Researcher: The target is the curli assembly protein CsgC from Pusillimonas: MNIDADIQVWLETAQRTQPQIIVPYVKSSTETTLKYVVEAHRSAAQGNSRLRQGGTIHLTADQATALGTLALTRSAQDTCEVTLTLRSADNTERKFQLPCPGFTPET

The starting minibinder is: GEIVKTFEFEGKKGVTVYVYFYDDGSVAIMLEAPDGDYSMVILARDDDDFELEEIVIENDDGEDSLQLPEELYKKLSEEELLKLVEKKVKKL

Modelled complex:
């Protein structure tokens, strides 16, 4: 399977207050089955954390599909990045690096 | 759907795994770090569109992961699923 088909990825914020809840989405122009890895890496003064999940997903053409749910406790000084890796059955791989969406500081 | 059952398993280093059963037959599996960050996936029990292979939380205390074999979403009863999760969590 060739993944040079149109693939769109994005992040949606389900909750902007702490913990921030982020949902990664993917949509393909064609029906396809992909292996995926979603990683969120947060660096903070008190330490680093990485959330990672992976699996196999079957995409219906033109249908947005959620890839799980990530919840992060963030401060203004933290760095935060989401990486999505998609791999087709022929081992063709695409990586998408997305900044974490904005969050509402602690109130 | 609505959650109809909740189960909780505590691993080493303060990582917690939750299993939620929904009234539409879906199952959510969540891995939560001690600091409150979490990753969660929802599996349709009678649908093969989504396979969860691994959830990982890594921090300065080390990496903790829950690996769920493919059969998890296809043929396990609720009791069998919970026993598998409990067994895997003891290795965290």
């Amino acid at each position: 399977m060739n993944i040079d088909a149109d693939i769109q990825v994005w992040l949606e914020t389900a909750q902007r207050t702490q913990p921030q809840i982020i949902v990664p989405y993917v949509k393909s122009s064609t029906e396809t089955t992909l292996k995926y890895v979603v990683e969120a890496h947060r660096s903070a003064a008190q330490g680093n954390s990485r959330l990672r999940q992976g699996g196999t997903i079957h995409l219906t053409a033109d249908q947005a599909t959620a890839l799980g749910t990530l919840a992060l406790t963030r401060s203004a000084q933290d760095t935060c990045e989401v990486t999505l890796t998609l791999r087709s059955a022929d081992n063709t791989e695409r990586k998408f690096q997305l900044p974490c969406p904005g969050f509402t500081p602690e109130t | 759907g609505e959650i109809v059952k909740t189960f909780e398993f505590e691993g080493k280093k303060g990582v917690t795994v939750y299993v939620y059963f929904y009234d539409d037959g879906s199952v959510a599996i969540m891995l939560e770090a001690p600091d409150g960050d979490y990753s969660m996936v929802i599996l349709a029990r009678d649908d093969d569109d989504f396979e969860l292979e691994e959830i990982v939380i890594e921090n300065d205390d080390g990496e903790d992961s829950l690996q769920l074999p493919e059969e998890l979403y296809k043929k396990l009863s609720e009791e069998e699923l919970l026993k598998l999760v409990e067994k895997k969590v003891k290795k965290l």

Modeller: All structures and changes in binding here are predictions, not measurements.

Researcher: Does Phe50→Val/Leu52→Tyr/Glu53→Asp in the binder's fifth strand impair binding?

Modeller: No, predicted binding improves, making this the best design so far. The starting binder has no reliable placement. Now Val50 rests against target Tyr36 and Ile57, Tyr52 meets target Tyr36 and Gly68, and Asp53 hydrogen-bonds to the target backbone at Gly54 and Gly55. The mutations arrive together, so none earns the credit alone.

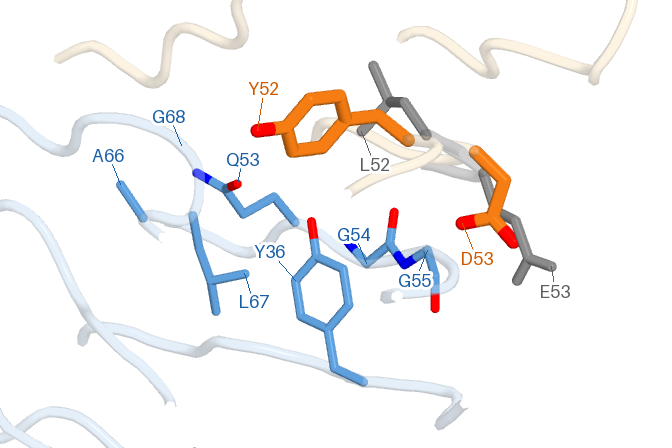
Glu53→Asp and Leu52→Tyr near target Tyr36, Gly54 and Gly55, with old side chains gray, new ones orange and target residues blue. Only one of the repeated predictions is pictured each time, with dashes for its possible hydrogen bonds; some don't hold up in repeat predictions, and the text doesn't count them.

Researcher: Building on that, is Asp48→Lys/Asp49→Arg worth pursuing?

Modeller: Yes, it is predicted to bind far better, and both loop mutations stay. Binder position 48 still only grazes target His58. Arg49 keeps the backbone hydrogen bond to that histidine and adds a bond to the backbone of target Ala64. Either the new bond or the reversal of two negative charges could be helping.

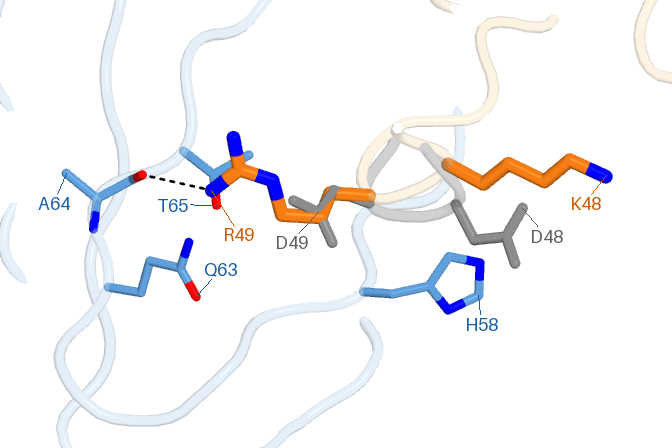
Asp48→Lys/Asp49→Arg beside target His58 and Ala64.

Researcher: Does Met40→Ile/Glu58→Lys tighten or loosen the modelled complex?

Modeller: It loosens it greatly, so the pair is dropped. In the binder's fourth strand, Ile40 keeps methionine's contacts with target Thr69. Lys58, however, replaces a salt bridge to target Arg50 with two neighbouring positive charges, the likelier cause.

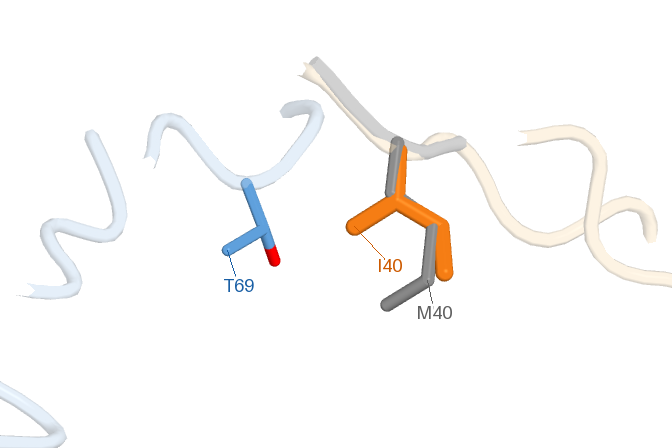
Met40→Ile beside target Thr69.

Researcher: Is Asp53→Gln/Glu58→Gln/Asn59→Gln an upgrade?

Modeller: No, a large predicted downgrade, with no dependable placement. Previously, Asp53 bonded to target Gly54 and Gly55, Glu58 paired with target Arg50, and Asn59 brushed target Asn48. Neutral glutamine cannot preserve the salt bridge, which may be part of the trouble.

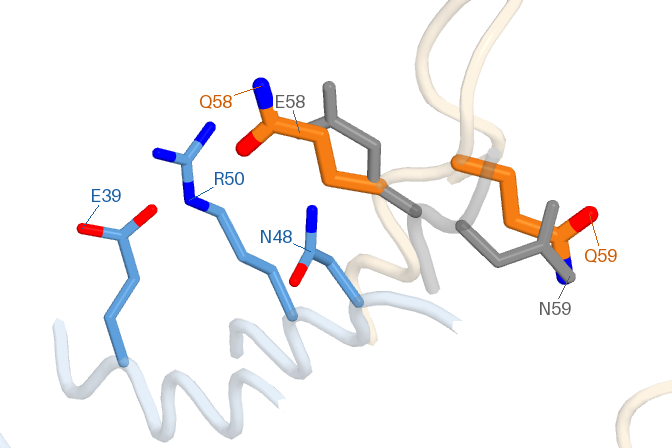
Glu58→Gln and Asn59→Gln, overlaid on the earlier pose, near target Asn48 and Arg50.

Researcher: Does Ile55→Glu impair binding?

Modeller: Yes, predicted binding is severely impaired, and the binder's position becomes uncertain. Ile55 only skims target Arg52 and Gln53, so its contacts don't explain this. Isoleucine favors strands, and perhaps it holds this one in shape better than glutamate can.

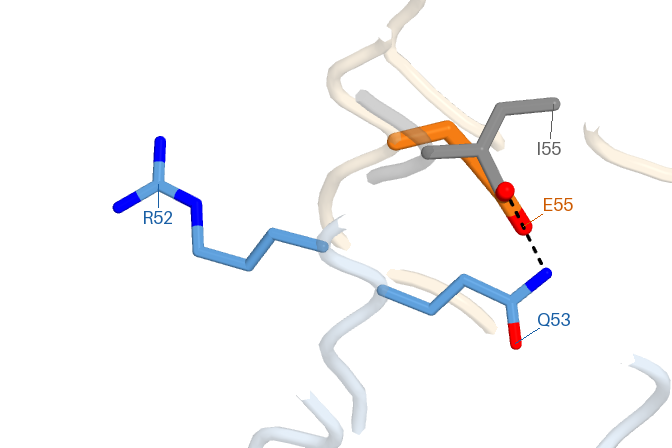
Ile55→Glu near target Arg52 and Gln53.

Researcher: Is the Ile55→Asp/Val56→Trp design worth pursuing?

Modeller: No, it is expected to bind far worse, and no clear docking emerges. Val56 had packed against target Arg52 and paired with its backbone. Tryptophan may be too bulky there, but an acid at binder position 55 could be enough, given the glutamate result.

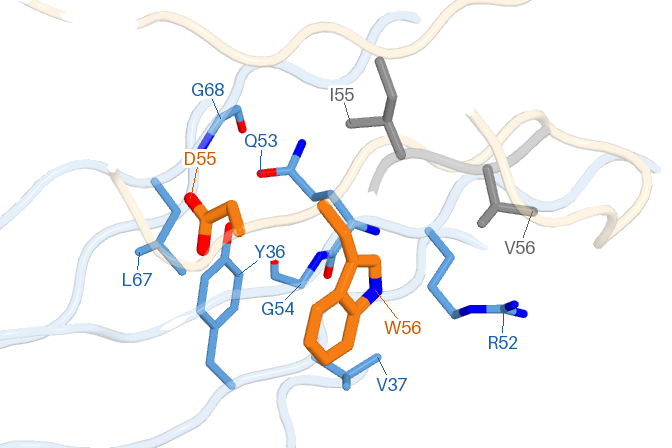
Ile55→Asp/Val56→Trp, overlaid on the earlier pose, near target Arg52 and Gln53.

Researcher: In the model, does Asp53→Asn/Glu58→Leu tighten or loosen the complex?

Modeller: It loosens it sharply, and the binder shifts. Asn53 bonds to target Gln53 instead of Gly54 and Gly55, while Leu58 pairs with target Asn48 instead of Arg50. Some contacts form elsewhere, but the salt bridge goes, as do backbone bonds to target Thr56 and His58. The two acids may help keep the strands aligned.

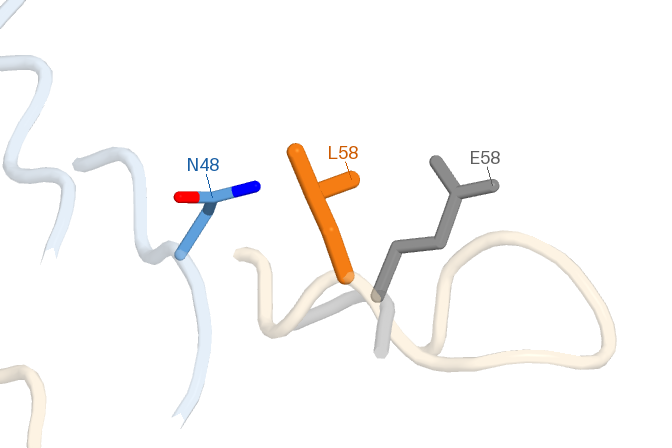
Glu58→Leu near target Asn48, with the old binder overlaid on the new pose.

Researcher: Is Arg49→Lys an upgrade?

Modeller: No, a predicted downgrade, so arginine stays. Lysine keeps the backbone bond to target His58 but trades the bond to target Ala64 for contacts with neighbouring Gln63 and Thr65. Positive charge alone seems insufficient, and arginine's reach and hydrogen-bonding geometry may matter.

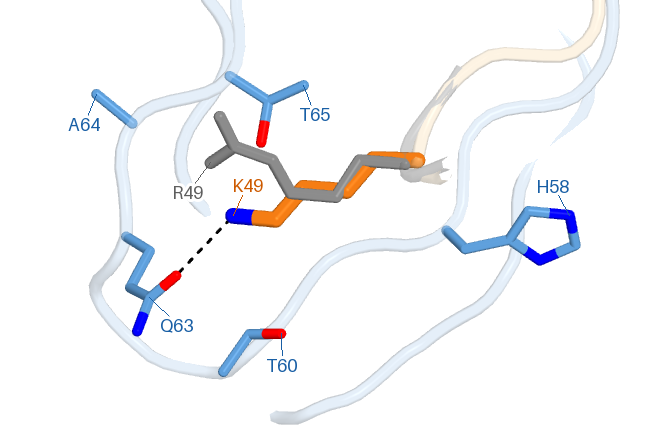
Arg49→Lys among target His58, Gln63, Ala64 and Thr65.

Researcher: Does Val56→Thr impair binding?

Modeller: No, it improves computed binding and is carried forward. Threonine keeps the backbone bond to target Arg52, with less consistent packing. Elsewhere, binder Met40 and Tyr52 gain hydrogen bonds to target Gln53 and Gly68, respectively. Threonine retains valine's strand-friendly branching, and its hydroxyl may suit the polar surroundings.

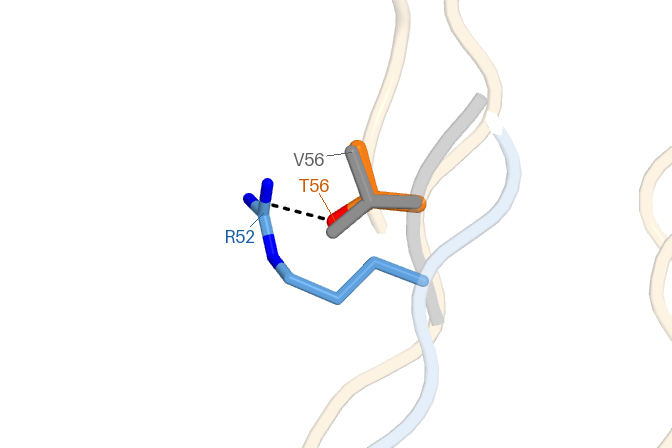
Val56→Thr beside target Arg52.

Researcher: Is Tyr38→Ala/Ser39→Val worth pursuing?

Modeller: Yes, it is predicted to bind better and becomes the best design so far. Ala38 gives up packing against target Pro19 and Ala71 but keeps the backbone bond to the latter. Val39 exchanges serine's hydrogen bond to target Gln53 for contact with target Leu51 and Leu70, plausibly a useful hydrophobic gain. Binder Val50 and Tyr52 also reach target Leu67, and binder Glu63 forms a salt bridge with target Arg52, though some other contacts lapse.

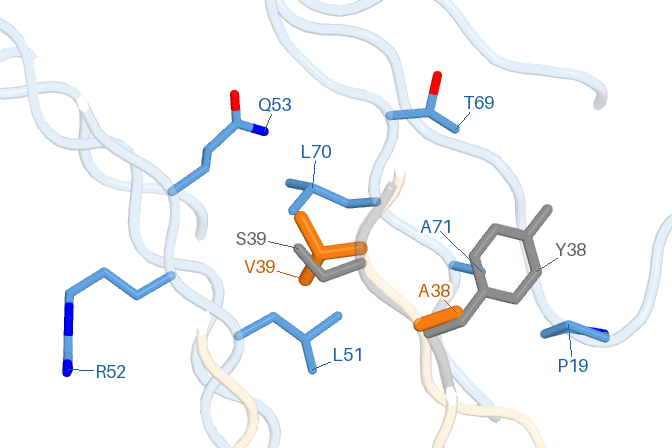
Tyr38→Ala/Ser39→Val near target Pro19, Leu51, Leu70 and Ala71.

Researcher: Does Asp37→Glu/Glu51→Leu tighten or loosen the computed complex?

Modeller: It loosens it badly, leaving no trustworthy arrangement. Asp37 had hydrogen-bonded to target Ser49 and Thr73, and Glu51 to target His58 and the backbone of target Thr56. Leucine's side chain cannot hydrogen-bond to histidine, but this design alone cannot separate the two mutations.

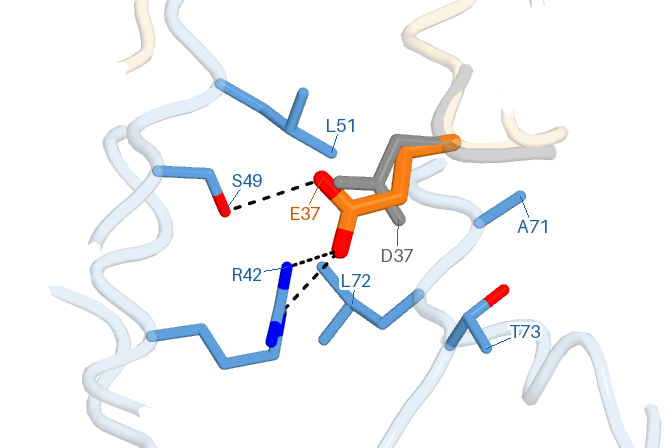
Asp37→Glu near target Ser49, Leu51 and Thr73.

Researcher: Is Val39→Phe/Asp53→Glu an upgrade?

Modeller: No, the model makes it a downgrade. Phe39 touches a broader patch around target Leu51 and Leu70, and Glu53 adds a salt bridge to target Lys35. Yet hydrogen bonds to target Thr73 disappear, and binder Tyr52 leaves target Tyr36. The larger side chains may gain their contacts at the expense of the surrounding fit.

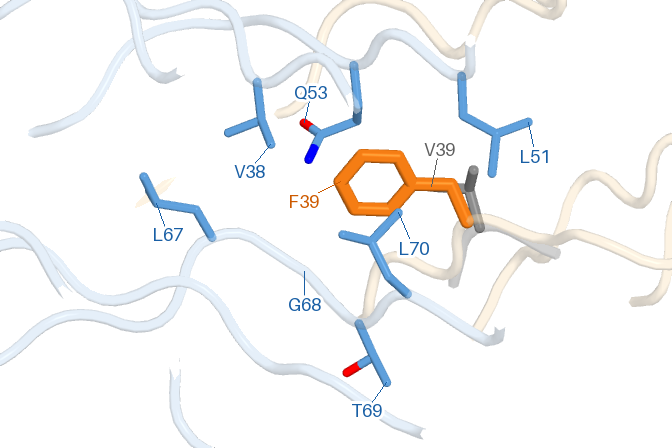
Val39→Phe against target Val38, Leu51 and Leu70.

Researcher: Does Ala38→Leu impair binding?

Modeller: Yes, predicted binding suffers greatly. Leucine keeps the backbone bond to target Ala71 and adds packing there, but binder Asp35 loses its bond to target Thr73, and binder Val50 and Tyr52 lose target Leu67. Since tyrosine also lacked those Leu67 contacts, a small residue here may let the binder sit better.

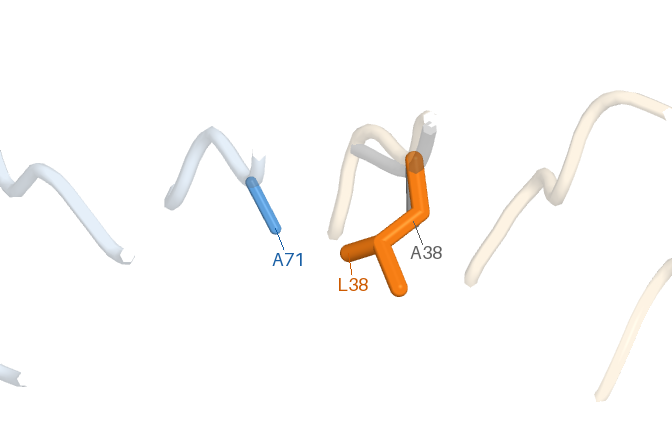
Ala38→Leu beside target Ala71.

Researcher: Is Arg49→Asp/Tyr52→Leu worth pursuing?

Modeller: No, it is computed to bind far worse. Aspartate loses the bond to target Ala64. Leucine only brushes the surface, whereas tyrosine lay against target Tyr36, Leu67 and Gly68. Both losses could contribute.

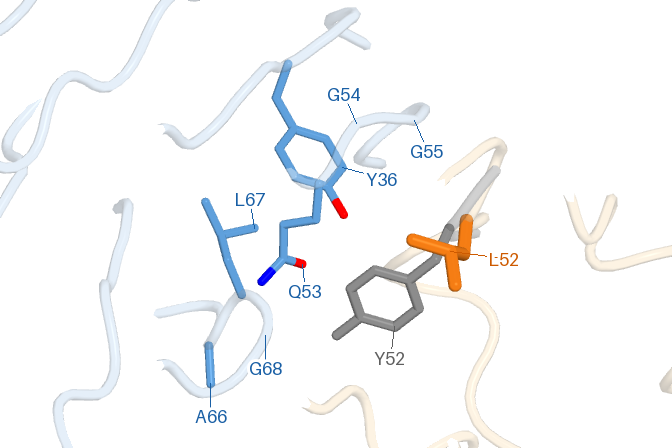
Tyr52→Leu near target Tyr36, Leu67 and Gly68.

Researcher: Does Asp35→Asn/Ile57→Val tighten or loosen the modelled complex?

Modeller: It tightens it, and both mutations are kept. Asn35, in a loop, retains the backbone hydrogen bond to target Thr73, and Val57 still sits against target Leu51. A charge and a little bulk are gone, as is some packing elsewhere, so the contacts don't explain the gain.

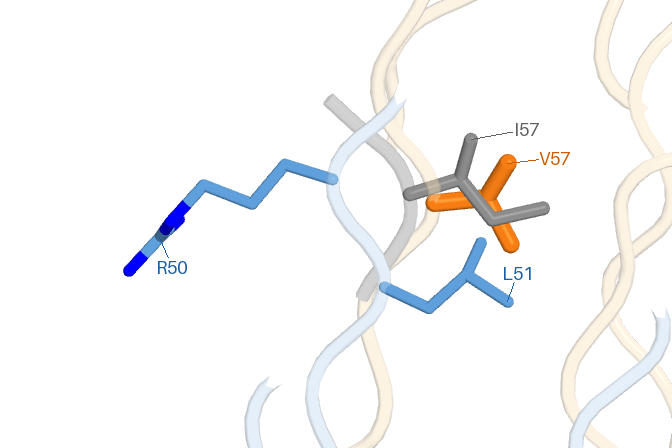
Ile57→Val beside target Arg50 and Leu51.

Researcher: Is Lys48→Phe/Val50→Leu/Val57→Gly an upgrade?

Modeller: No, a steep predicted downgrade, without a convincing placement. Lys48 made little contact, but Val50 packed against target Tyr36 and Leu67, and Val57 against target Leu51. Glycine removes that last side chain and makes strands more flexible, a plausible cause, though the other mutations may share the blame.

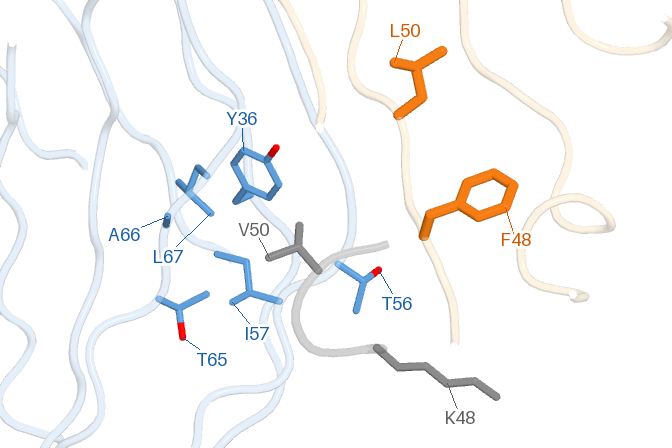
Lys48→Phe and Val50→Leu, overlaid on the earlier pose, near target Tyr36, Ile57 and Leu67.

Researcher: Does Asp53→Phe impair binding?

Modeller: Yes, heavily, according to the prediction. Aspartate paired with the backbone of target Gly54 and lay against target Gly55, while phenylalanine hardly touches either. Binder Arg49 also loses its backbone bond to target His58. The large ring seems to disrupt the close pairing of the strands.

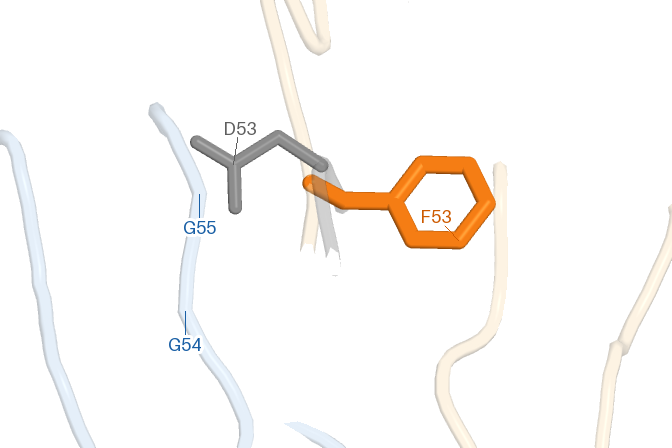
Asp53→Phe beside target Gly54 and Gly55.

Researcher: Is Asp37→Glu/Val41→Thr worth pursuing?

Modeller: Not for binding, which is predicted to be about the same, so neither mutation is kept. Glu37 still bonds to target Ser49 and Thr73 and adds a salt bridge to target Arg42, while Thr41 loses valine's faint touch on target Gly68. Glutamate thus looks tolerable at binder position 37, pointing to Glu51→Leu as the likelier problem earlier.

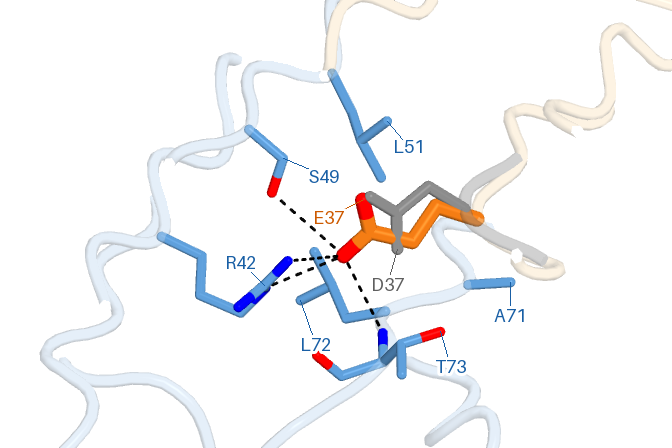
Asp37→Glu near target Arg42, Ser49 and Thr73.

Researcher: Which design is best overall?

Modeller: The one carrying Asp35→Asn/Tyr38→Ala/Ser39→Val/Asp48→Lys/Asp49→Arg/Phe50→Val/Leu52→Tyr/Glu53→Asp/Val56→Thr/Ile57→Val. It is predicted to bind far better than the start, with a confidently modelled interface: GEIVKTFEFEGKKGVTVYVYFYDDGSVAIMLEAPNGDAVMVILARDDKRVEYDEITVENDDGEDSLQLPEELYKKLSEEELLKLVEKKVKKL

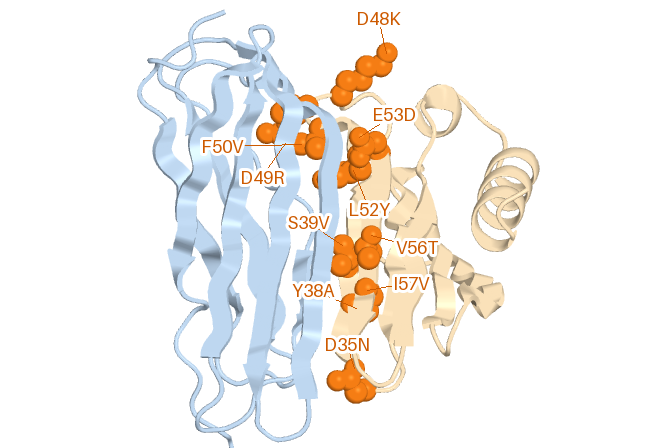
The final complex, with the target pale blue, the binder pale orange and side chains that differ from the start as orange spheres.

Researcher: What does this target want from a binder?

Modeller: The predictions favor backbone pairing along two target strands. The binder's fifth strand and preceding loop follow target Arg50 through His58, while binder positions 38 and 40 pair with target Ala71 and Thr69.

For packing, they favor modest hydrophobic side chains: valines at binder positions 39 and 57 against target Leu51, and at 50 against target Tyr36 and Leu67. Alongside these, the binder does well with tyrosine at 52, alanine at 38, and branched isoleucine and threonine at 55 and 56. Its favored polar residues are arginine at 49, a short aspartate at 53, an acid at 37 facing target Ser49 and Thr73, and glutamates at 51, 54 and 58 facing target His58, Arg52 and Arg50, although 54 is never varied.

The predictions argue against an acid at binder position 55, leucine at 38, phenylalanine at 53 and lysine at 49. Less certainly, because those mutations come in groups, they discourage losing the binder's glutamates at 51 or 58, or placing phenylalanine at 39 or glycine at 57. Extra local contacts seem worth little when they disturb the fit along the rest of the strands.